# Antibody recognition of a Rap1a immunity protein

The target was the Rap1a immunity protein domain-containing protein from Leisingera sp. ANG-M7.

Target sequence: MIAAALITACSSAAHANNLTGNDLHRMCNQHEGSDLLNSACAFWVIGAWEGMKWGAASVLFVANEGGSAAQINQDVNLILGTCAPESATWEQQTDVFAKYLADHPETRHDSARSLLLASGREAFPCGGTN

Starting antibody Fv, numbered sequentially along each chain: VH: QVQLQQSGADLVRPGASVKLSCTASGFTDTDYLMHWVKQRPEQGLEWIGRIKPDDGDTKYAPKFQDKATLTADTSSNTAYLQLSSLTSEDTAVYYCGRFGSVISWGQGTTLTVSS VL: DIVMTQSQKLMSTSVGDRVSITCKASQIIIFTLAWYQQKPGQSPKPLIYLASHRHTGVPDRFTGSGSGTDFTLTINNVQSDDLADYFCLQLLIPPKTFGAGTKLELK

Predicted starting complex, target first:
């Protein structure tokens, strides 16, 4: 019973890789009274950012044949187009994404990952930083 | 703000060897790759290889494996390209450079191999 | 080896025009692409790295775009000072390889 429910939940989570801004808007902005949806929003945001950052970092590590962590992290920010301060918490970055979804209803049919990137680029642009 | 100063033009005879230098100045990090590039008008730009100055690790394009030797001297911030058994095919401009987010090219060294 | 193809060897333009220079990699190089400008008798000048990031001091009329295998350098509002050769370089794996170049000249 419990094992079957967990397997079903895992299958649903794997299918959720096709999430849209509408799905995340429901989780992040319309979760009123649901700890599950609120946690799903925060966890998805963290996982999506970490996955994209690790993807970029691994390419840079291959291309540079190593390199300092500071230089690689700087280049990762440039590749993703977003330069959040190191002190910005995951809660803050989740709030930034939730606000972006609320403010841009016309885009919510697009991929949730694309909107996450757009939200970071809008909130923490890398322009003028070197 | 990294500046790369290369050694001056050189005229050498076939069969000889030559050692070209590239000295870095300005604010640099210590963990970087120094690349070397050959340019001829008809052949364009060709990557020779790269060296990690701090441990001396090298990689070469297959075409240059038996032609080029890269070395570095961290005390003087100087990298070297040695070319052996020179022929007319080695007549070119040679550049040193850093690639990536800190991008610098040296001014180039013209090597002429003439009998 | 990864072959970098710049299909246009020569492009003629006028001051004020918008031009697009293309570069195609024979294998996926993701974002590890740089663009360089070179004028006769000069060393290459860096323009773009990481496919789309301008090097310090490069005017914003130069933009890099693309990822994977297909890359474009776009020059908006071409100036006479922009007339040069333009090369792409892949930086993913050795041997690092250059495109053959695209020469930009006035009509």
């Amino acid at each position: 019973m419990i094992a079957a429910a967990l397997i079903t939940a895992c299958s649903s989570a794997a299918h959720a890789n096709n999430l849209t801004g509408n799905d995340l808007h429901r989780m992040c902005n319309q979760h009123e009274g649901s700890d599950l949806l609120n946690s799903a929003c925060a966890f998805w945001v963290i996982g999506a950012w970490e996955g994209m950052k690790w993807g970029a970092a691994s390419v840079l590590f291959v291309a540079n044949e190593g390199g300092s962590a500071a230089q690689i992290n700087q280049d990762v920010n440039l590749i993703l187009g977003t330069c959040a301060p190191e002190s910005a918490t995951w809660e803050q970055q989740t709030d930034v994404f939730a606000k972006y979804l609320a403010d841009h209803p016309e885009t919510r049919h697009d991929s949730a990952r694309s909107l996450l990137l757009a939200s970071g680029r809008e909130a923490f642009p890398c322009g003028g930083t070197n | 703000q990294v500046q790369l100063q290369q050694s001056g033009a050189d005229l050498v005879r076939p069969g000889a060897s030559v050692k070209l230098s590239c000295t870095a100045s300005g604010f640099t990090d210590t963990d970087y790759l120094m690349h070397w590039v050959k340019q001829r008008p008809e052949q364009g730009l060709e990557w020779i290889g790269r060296i990690k100055p701090d441990d001396g690790d090298t990689k070469y394009a297959p075409k240059f494996q038996d032609k080029a030797t890269l070395t570095a001297d961290t005390s003087s911030n100087t990298a070297y390209l040695q070319l052996s058994s020179l022929t007319s095919e080695d007549t070119a401009v040679y550049y040193c450079g850093r690639f990536g987010s800190v991008i610098s090219w040296g001014q180039g060294t013209t090597l002429t191999v003439s009998s | 080896d990864i072959v970098m193809t710049q299909s246009q060897k020569l492009m003629s333009t006028s001051v004020g025009d918008r031009v697009s220079i293309t570069c195609k990699a024979s294998q996926i190089i993701i974002f590890t692409l740089a663009w360089y400008q070179q004028k006769p008798g000069q060393s290459p000048k860096p323009l773009i790295y990481l496919a789309s990031h301008r090097h310090t001091g490069v005017p914003d009329r130069f933009t890099g775009s693309g990822s994977g295998t297909d890359f474009t350098l776009t020059i908006n509002n071409v100036q006479s000072d922009d007339l040069a050769d333009y090369f792409c370089l892949q930086l993913l794996i050795p041997p690092k390889t250059f495109g053959a170049g695209t020469k930009l000249e006035l009509k």

All structures were computer models, and the effects on binding were predicted from their interfaces rather than measured.

## The Leu78 edge and the Glu65 loop

The first candidate changed light-chain tyrosine 49 to phenylalanine, at a framework position that rested against the target's Leu78. It ranked about level with the starting design and was not kept. Phe49 lay against Leu78 just as the tyrosine had, suggesting that the ring supplied the contact and the hydroxyl added little.

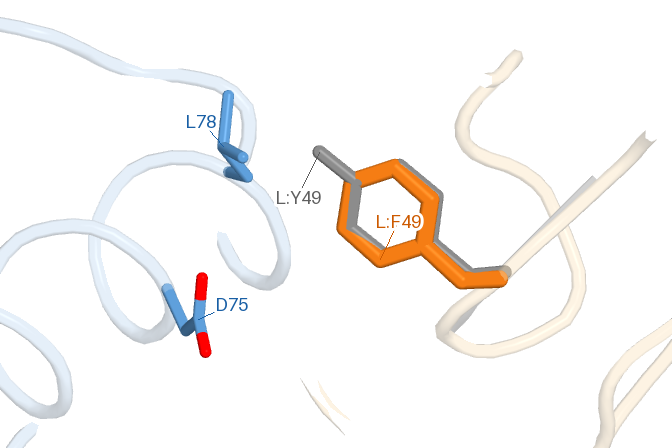
Light-chain tyrosine 49 to phenylalanine near Asp75 and Leu78, with the old side chain in gray, the new one in orange and target residues in blue. In every panel, a dashed line is a polar contact in that particular model; a bond that most other predictions lack is treated as absent in the text.

The next candidate changed heavy-chain arginine 50 to tyrosine. This CDR-H2 arginine formed a salt bridge with Glu65, in a loop of the target. The predicted effect was negative, and the variant could not be placed reliably on the target. Tyrosine can donate a hydrogen bond but has no positive charge, so the loss of the ion pair was the likely cause.

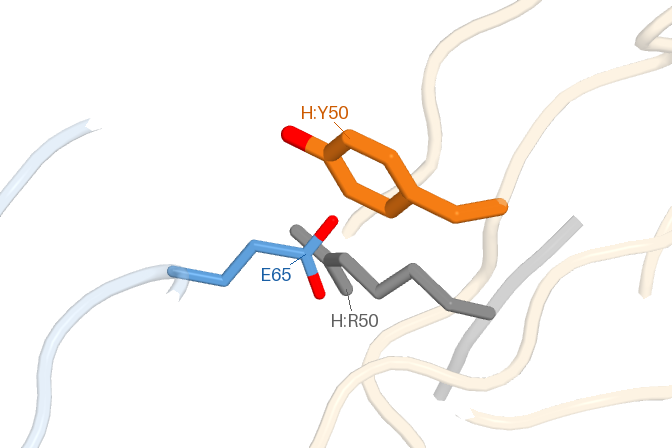
Heavy-chain arginine 50 to tyrosine, beside the target's Glu65.

Heavy-chain lysine 52 to asparagine was then combined with heavy-chain serine 101 to tyrosine. Lys52 hydrogen-bonded to the backbone of the target's Glu65, while Ser101, in CDR-H3, hydrogen-bonded to the target's Gln71 and Asp75. The pair ranked far lower than the starting design, and its binding geometry was uncertain. Asparagine may have been too short to reach the loop, or tyrosine too bulky for the serine's place; the two effects could not be separated.

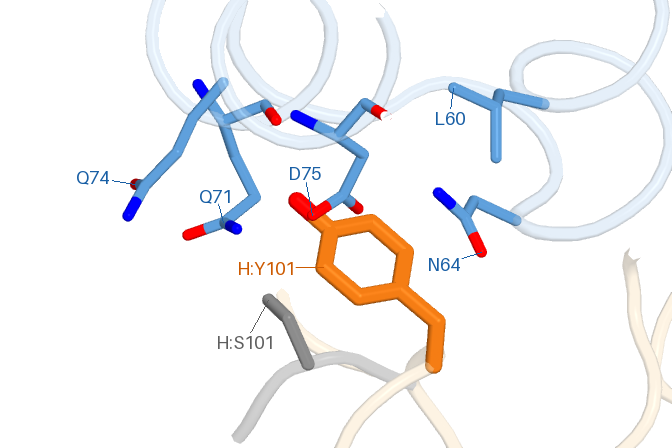
Heavy-chain serine 101 to tyrosine among the target's Leu60, Asn64, Gln71, Gln74 and Asp75, with the variant laid onto the earlier design's pose.

Another candidate changed heavy-chain lysine 59 to asparagine. The lysine lay against the target's Glu65 and made a salt bridge with it. This change was expected to reduce affinity, and no dependable model of the complex emerged. As at position 50, a neutral replacement apparently could not stand in for a long, positive side chain facing the glutamate.

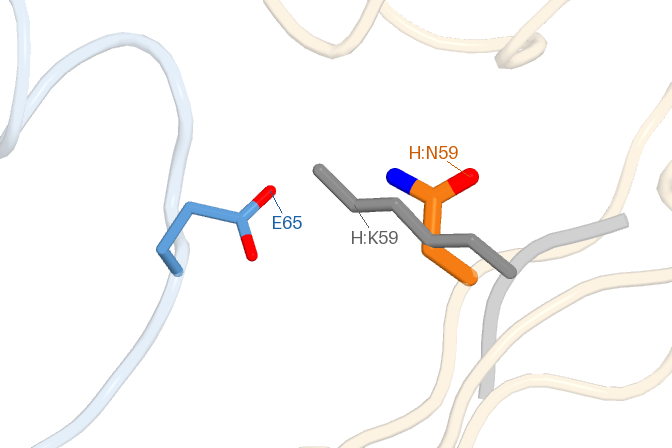
Heavy-chain lysine 59 to asparagine, next to the target's Glu65.

## The hydrophobic helical face

Light-chain phenylalanine 31 to alanine came together with light-chain leucine 92 to glycine, again on the starting design. Phe31, in CDR-L1, covered the target's Ala56, Val59, Leu60 and Ile79, whereas Leu92, in CDR-L3, only grazed Val59, Val62 and Ala63. The predicted effect was strongly negative, and the antibody's position became unclear. Both changes removed nonpolar bulk from a hydrophobic surface. The more extensive packing of Phe31 made it the likelier source of the loss, although glycine could also have loosened CDR-L3.

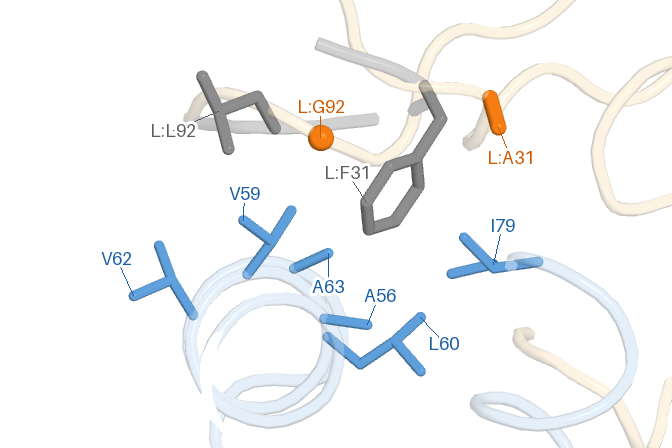
Light-chain phenylalanine 31 to alanine and leucine 92 to glycine, facing the target's Ala56, Val59, Leu60, Val62, Ala63 and Ile79.

The following candidate paired heavy-chain lysine 52 to tyrosine with light-chain phenylalanine 31 to leucine. The lysine bonded to the target's Glu65 backbone, and the phenylalanine spanned the nonpolar patch around its Leu60. This combination ranked well below the starting design and gave no trustworthy arrangement of the complex. Leucine is hydrophobic but lacks the breadth of a ring, and tyrosine removed a positive charge near Glu65. Either or both could have been responsible.

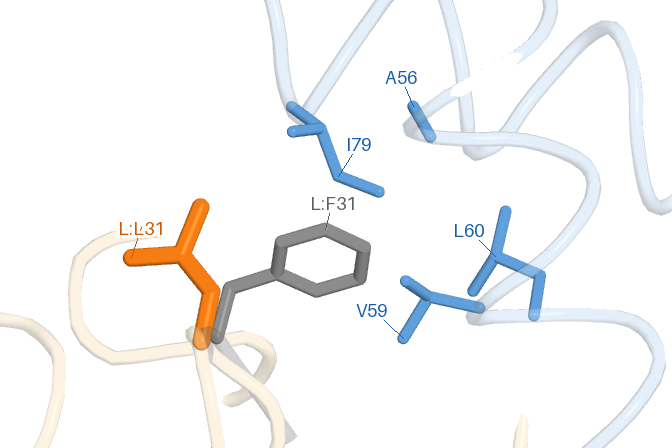
Light-chain phenylalanine 31 to leucine at the target's Ala56, Val59, Leu60 and Ile79, with the variant laid onto the earlier design's pose.

## Around Ala63 and Asn64

Heavy-chain phenylalanine 99 to histidine altered a CDR-H3 residue that had no consistent contact with the target. The change was expected to enhance affinity, and this candidate became the best design so far. His99 both hydrogen-bonded to the target's Asn64 and packed against it. Heavy-chain Lys59 stopped packing against Glu65 but kept its salt bridge. Histidine probably suited the site because it retained a flat ring while adding nitrogens able to pair with the asparagine's amide.

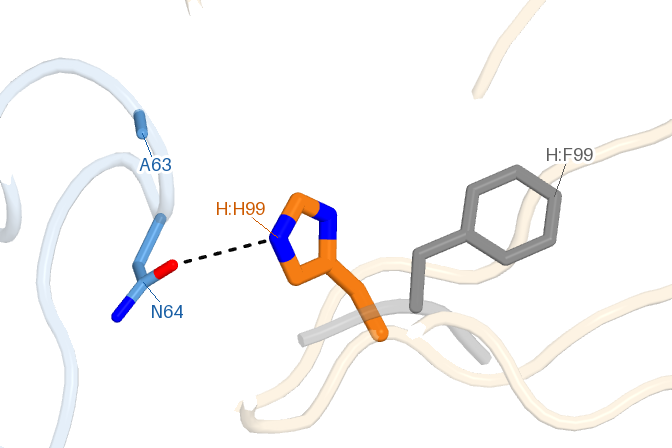
Heavy-chain phenylalanine 99 to histidine near the target's Ala63 and Asn64, with the old binder laid onto the new pose.

With His99 in place, heavy-chain leucine 33 was changed to lysine. In the best design so far, this CDR-H1 leucine leaned on the target's Glu65. The candidate ranked lower. Lys33 formed no salt bridge with the glutamate, instead packing against Asn64 and hydrogen-bonding to its backbone. Meanwhile heavy-chain His99 lost its hold on Asn64, and heavy-chain Ser101 lost its bond to Asp75. The new contacts seem to have displaced more useful ones.

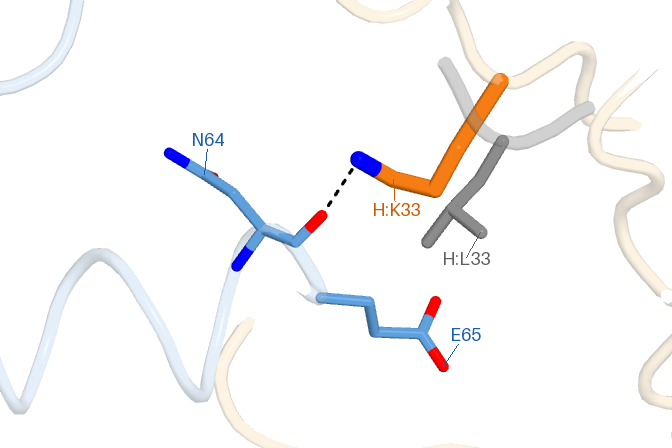
Heavy-chain leucine 33 to lysine, beside the target's Asn64 and Glu65.

Light-chain lysine 96 to glutamate reversed the charge of a CDR-L3 residue that hydrogen-bonded to the backbone of the target's Ala63. The predicted effect was negative. Glu96 found no lasting partner, and heavy-chain Asp57 now sat close to the like-charged Glu65 of the target. A carboxylate cannot donate a hydrogen bond to a backbone carbonyl, and extra negative charge was probably unwelcome near this acidic loop.

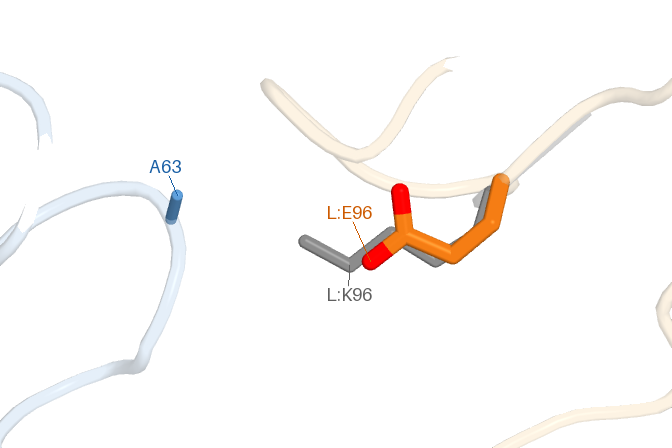
Light-chain lysine 96 to glutamate, near the target's Ala63.

## Light-chain contacts along the helices

Light-chain histidine 53 to isoleucine was tried next on the His99 design. This CDR-L2 histidine packed against the target's Leu78 and hydrogen-bonded to its backbone. The candidate ranked higher and became the best design so far, now carrying both heavy-chain His99 and light-chain Ile53. The isoleucine kept the packing on Leu78 without the hydrogen bond. A branched hydrocarbon was plausibly a better match for the leucine, and a hydrogen bond that competes with water may be worth little.

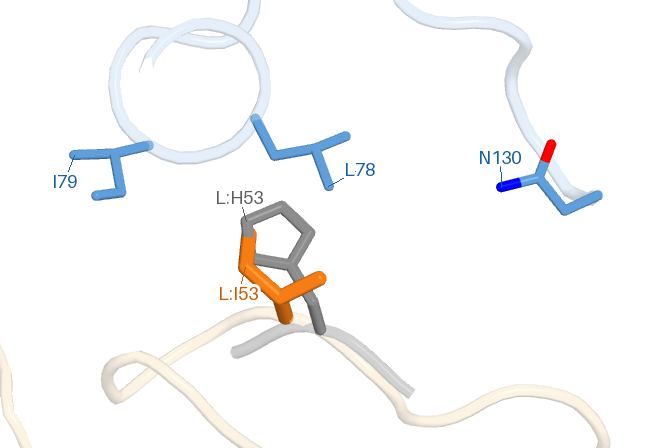
Light-chain histidine 53 to isoleucine, with the target's Leu78, Ile79 and Asn130.

A further candidate changed light-chain lysine 96, still bonded to the target's Ala63 backbone, to asparagine. Predicted affinity was essentially unchanged, and the lysine was retained. Asn96 made no persistent contact with the target, so the backbone bond appeared dispensable. This suggested that the earlier penalty for glutamate came mainly from its negative charge.

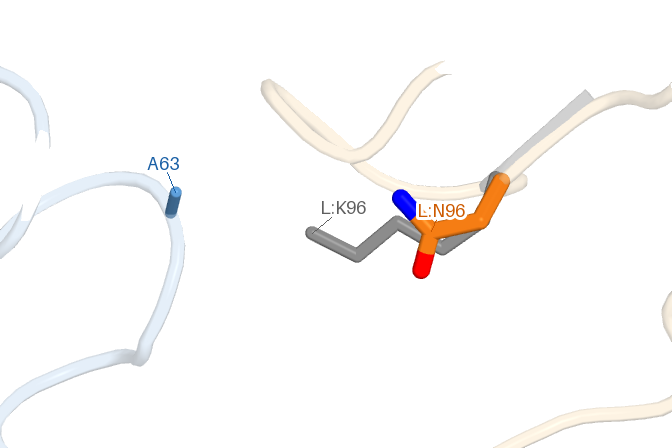
Light-chain lysine 96 to asparagine, near the target's Ala63.

Light-chain phenylalanine 31 to leucine returned, this time with light-chain leucine 50 to proline. Phe31 covered the target's Ala56, Val59, Leu60 and Ile79, and Leu50, in CDR-L2, rested on Asp75 and Ile79. Together the changes were expected to reduce affinity sharply, and the models did not settle on a convincing complex. Both shortened the reach of side chains meeting Ile79, and proline may also have distorted its loop. Every candidate lacking Phe31 had fared much worse, but each carried a second change, so the ring's importance remained an inference.

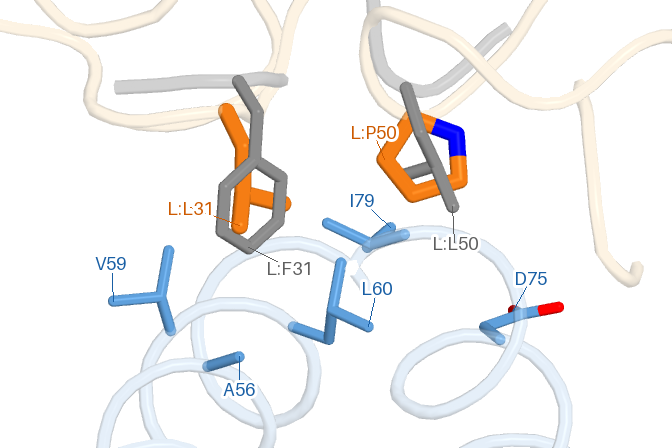
Light-chain phenylalanine 31 to leucine and leucine 50 to proline, opposite the target's Ala56, Val59, Leu60, Asp75 and Ile79.

## The rim of the interface and its neighbors

Heavy-chain threonine 30 to asparagine was combined with light-chain proline 94 to phenylalanine. Thr30 had no regular contact with the target, and Pro94 just brushed its Glu65. The pair ranked lower than the best design so far. Asn30 remained unengaged, while Phe94 pressed against Glu65 and light-chain Thr32 gained packing on Ala63. On the heavy chain, however, Lys52 lost its bond to the Glu65 backbone, Lys59 its salt bridge, and Ser101 its bond to Asp75. The ring may have crowded this polar network, though it was not tested alone.

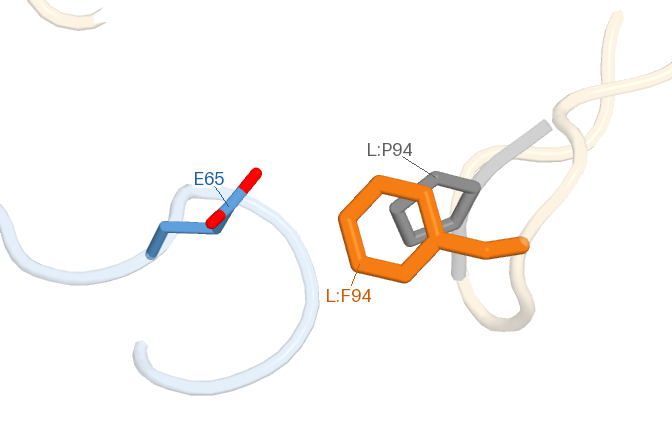
Light-chain proline 94 to phenylalanine, beside the target's Glu65.

Heavy-chain tyrosine 32 to isoleucine replaced a CDR-H1 residue that did not consistently touch the target. The predicted effect was neutral, and the change was not kept. Ile32 was no more engaged than the tyrosine, which probably explained the tolerance. A hydrogen bond from heavy-chain Ser101 to the target's Gln71 reappeared without evident benefit.

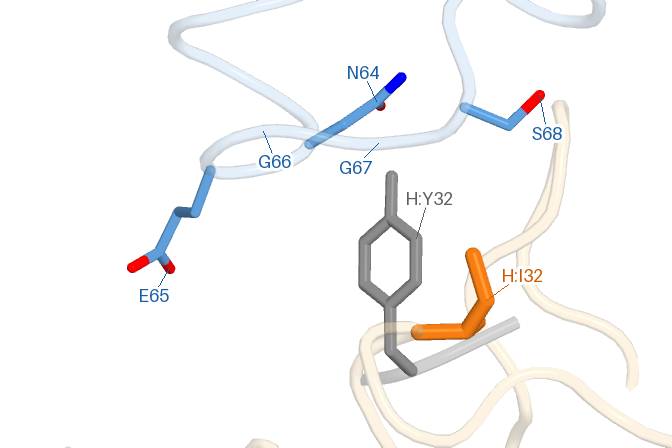
Heavy-chain tyrosine 32 to isoleucine, with the target's Asn64, Glu65, Gly66, Gly67 and Ser68.

Heavy-chain histidine 99 to glutamine was then paired with light-chain leucine 92 to phenylalanine. His99 bonded to and packed against the target's Asn64, while Leu92 skimmed Val59, Val62 and Ala63. This candidate ranked about the same as the best design so far, which stayed in place. Gln99 hydrogen-bonded to Asn64 and to the Ala63 backbone, Phe92 packed against Val62, and heavy-chain Leu33 gained contact with Asn64. Glutamine seemed able to fill the histidine's polar role, although a gain from one change could have masked a loss from the other.

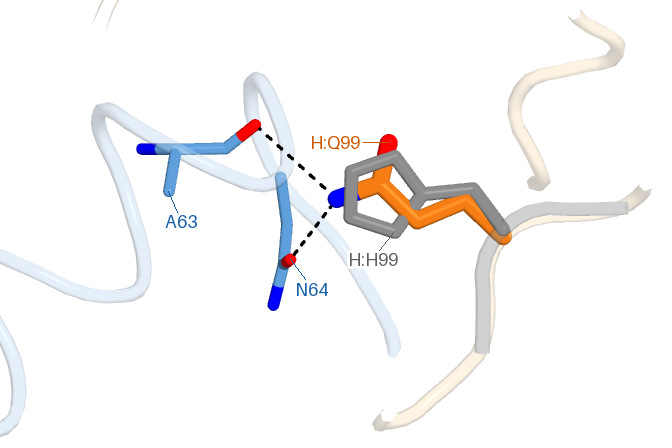
Heavy-chain histidine 99 to glutamine, near the target's Ala63 and Asn64.

Light-chain isoleucine 30 to phenylalanine was tried with light-chain isoleucine 93 to arginine. Ile30, in CDR-L1, packed against the target's Val59, and Ile93, in CDR-L3, lay at the fringe of Val62. The predicted effect was positive, and both changes were carried forward. Phe30 kept the contact with Val59, Arg93 still only grazed Val62, and the neighboring light-chain Leu92 now packed against Val62. Fuller coverage of the two valines was a plausible reason, but the contacts showed no clear role for the arginine, and neither change could be credited alone.

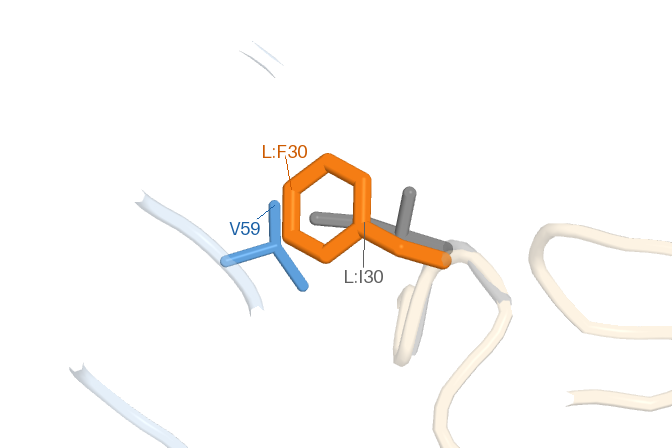
Light-chain isoleucine 30 to phenylalanine, against the target's Val59.

## The interface as a whole

That candidate was the best design overall. It differed from the start by heavy-chain His99 and light-chain Phe30, Ile53 and Arg93. It ranked far higher than the starting design, and its interface was predicted with moderate confidence.

Final sequence: VH: QVQLQQSGADLVRPGASVKLSCTASGFTDTDYLMHWVKQRPEQGLEWIGRIKPDDGDTKYAPKFQDKATLTADTSSNTAYLQLSSLTSEDTAVYYCGRHGSVISWGQGTTLTVSS VL: DIVMTQSQKLMSTSVGDRVSITCKASQIIFFTLAWYQQKPGQSPKPLIYLASIRHTGVPDRFTGSGSGTDFTLTINNVQSDDLADYFCLQLLRPPKTFGAGTKLELK

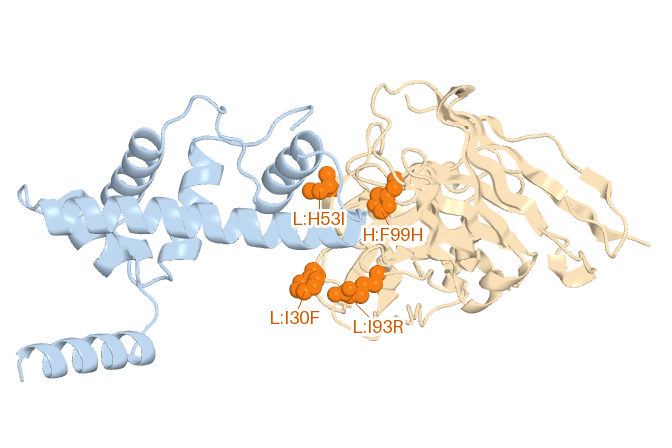
The whole final complex, with the target in pale blue, the binder in pale orange and the side chains that differ from the start as orange spheres.

The predictions favored a binder that met the target's polar and hydrophobic regions with separate sets of side chains. At the target's Glu65, they favored long, positive residues at heavy-chain positions 50 and 59, and probably 52, with leucine rather than lysine at 33. The target's Asn64 was best served by a hydrogen-bonding residue at heavy-chain 99, either histidine or possibly glutamine. The small heavy-chain Ser101 supplied the bonds to the target's Gln71 and Asp75.

Along the helices, the predictions favored nonpolar light-chain residues: Phe31 over the target's Ala56, Val59, Leu60 and Ile79, Leu50 against Ile79, and Ile53 beside Leu78. Light-chain Phe30 and Leu92 covered Val59 and Val62, with the gain from Phe30 seen only alongside Arg93.

The changes to avoid, according to these models, were removing positive charges from the Glu65 network, placing an acid at light-chain 96 and, on the evidence of paired changes, shrinking light-chain Phe31 or adding bulk at light-chain 94 or heavy-chain 101. New contacts were not favored when they came at the expense of the established polar network.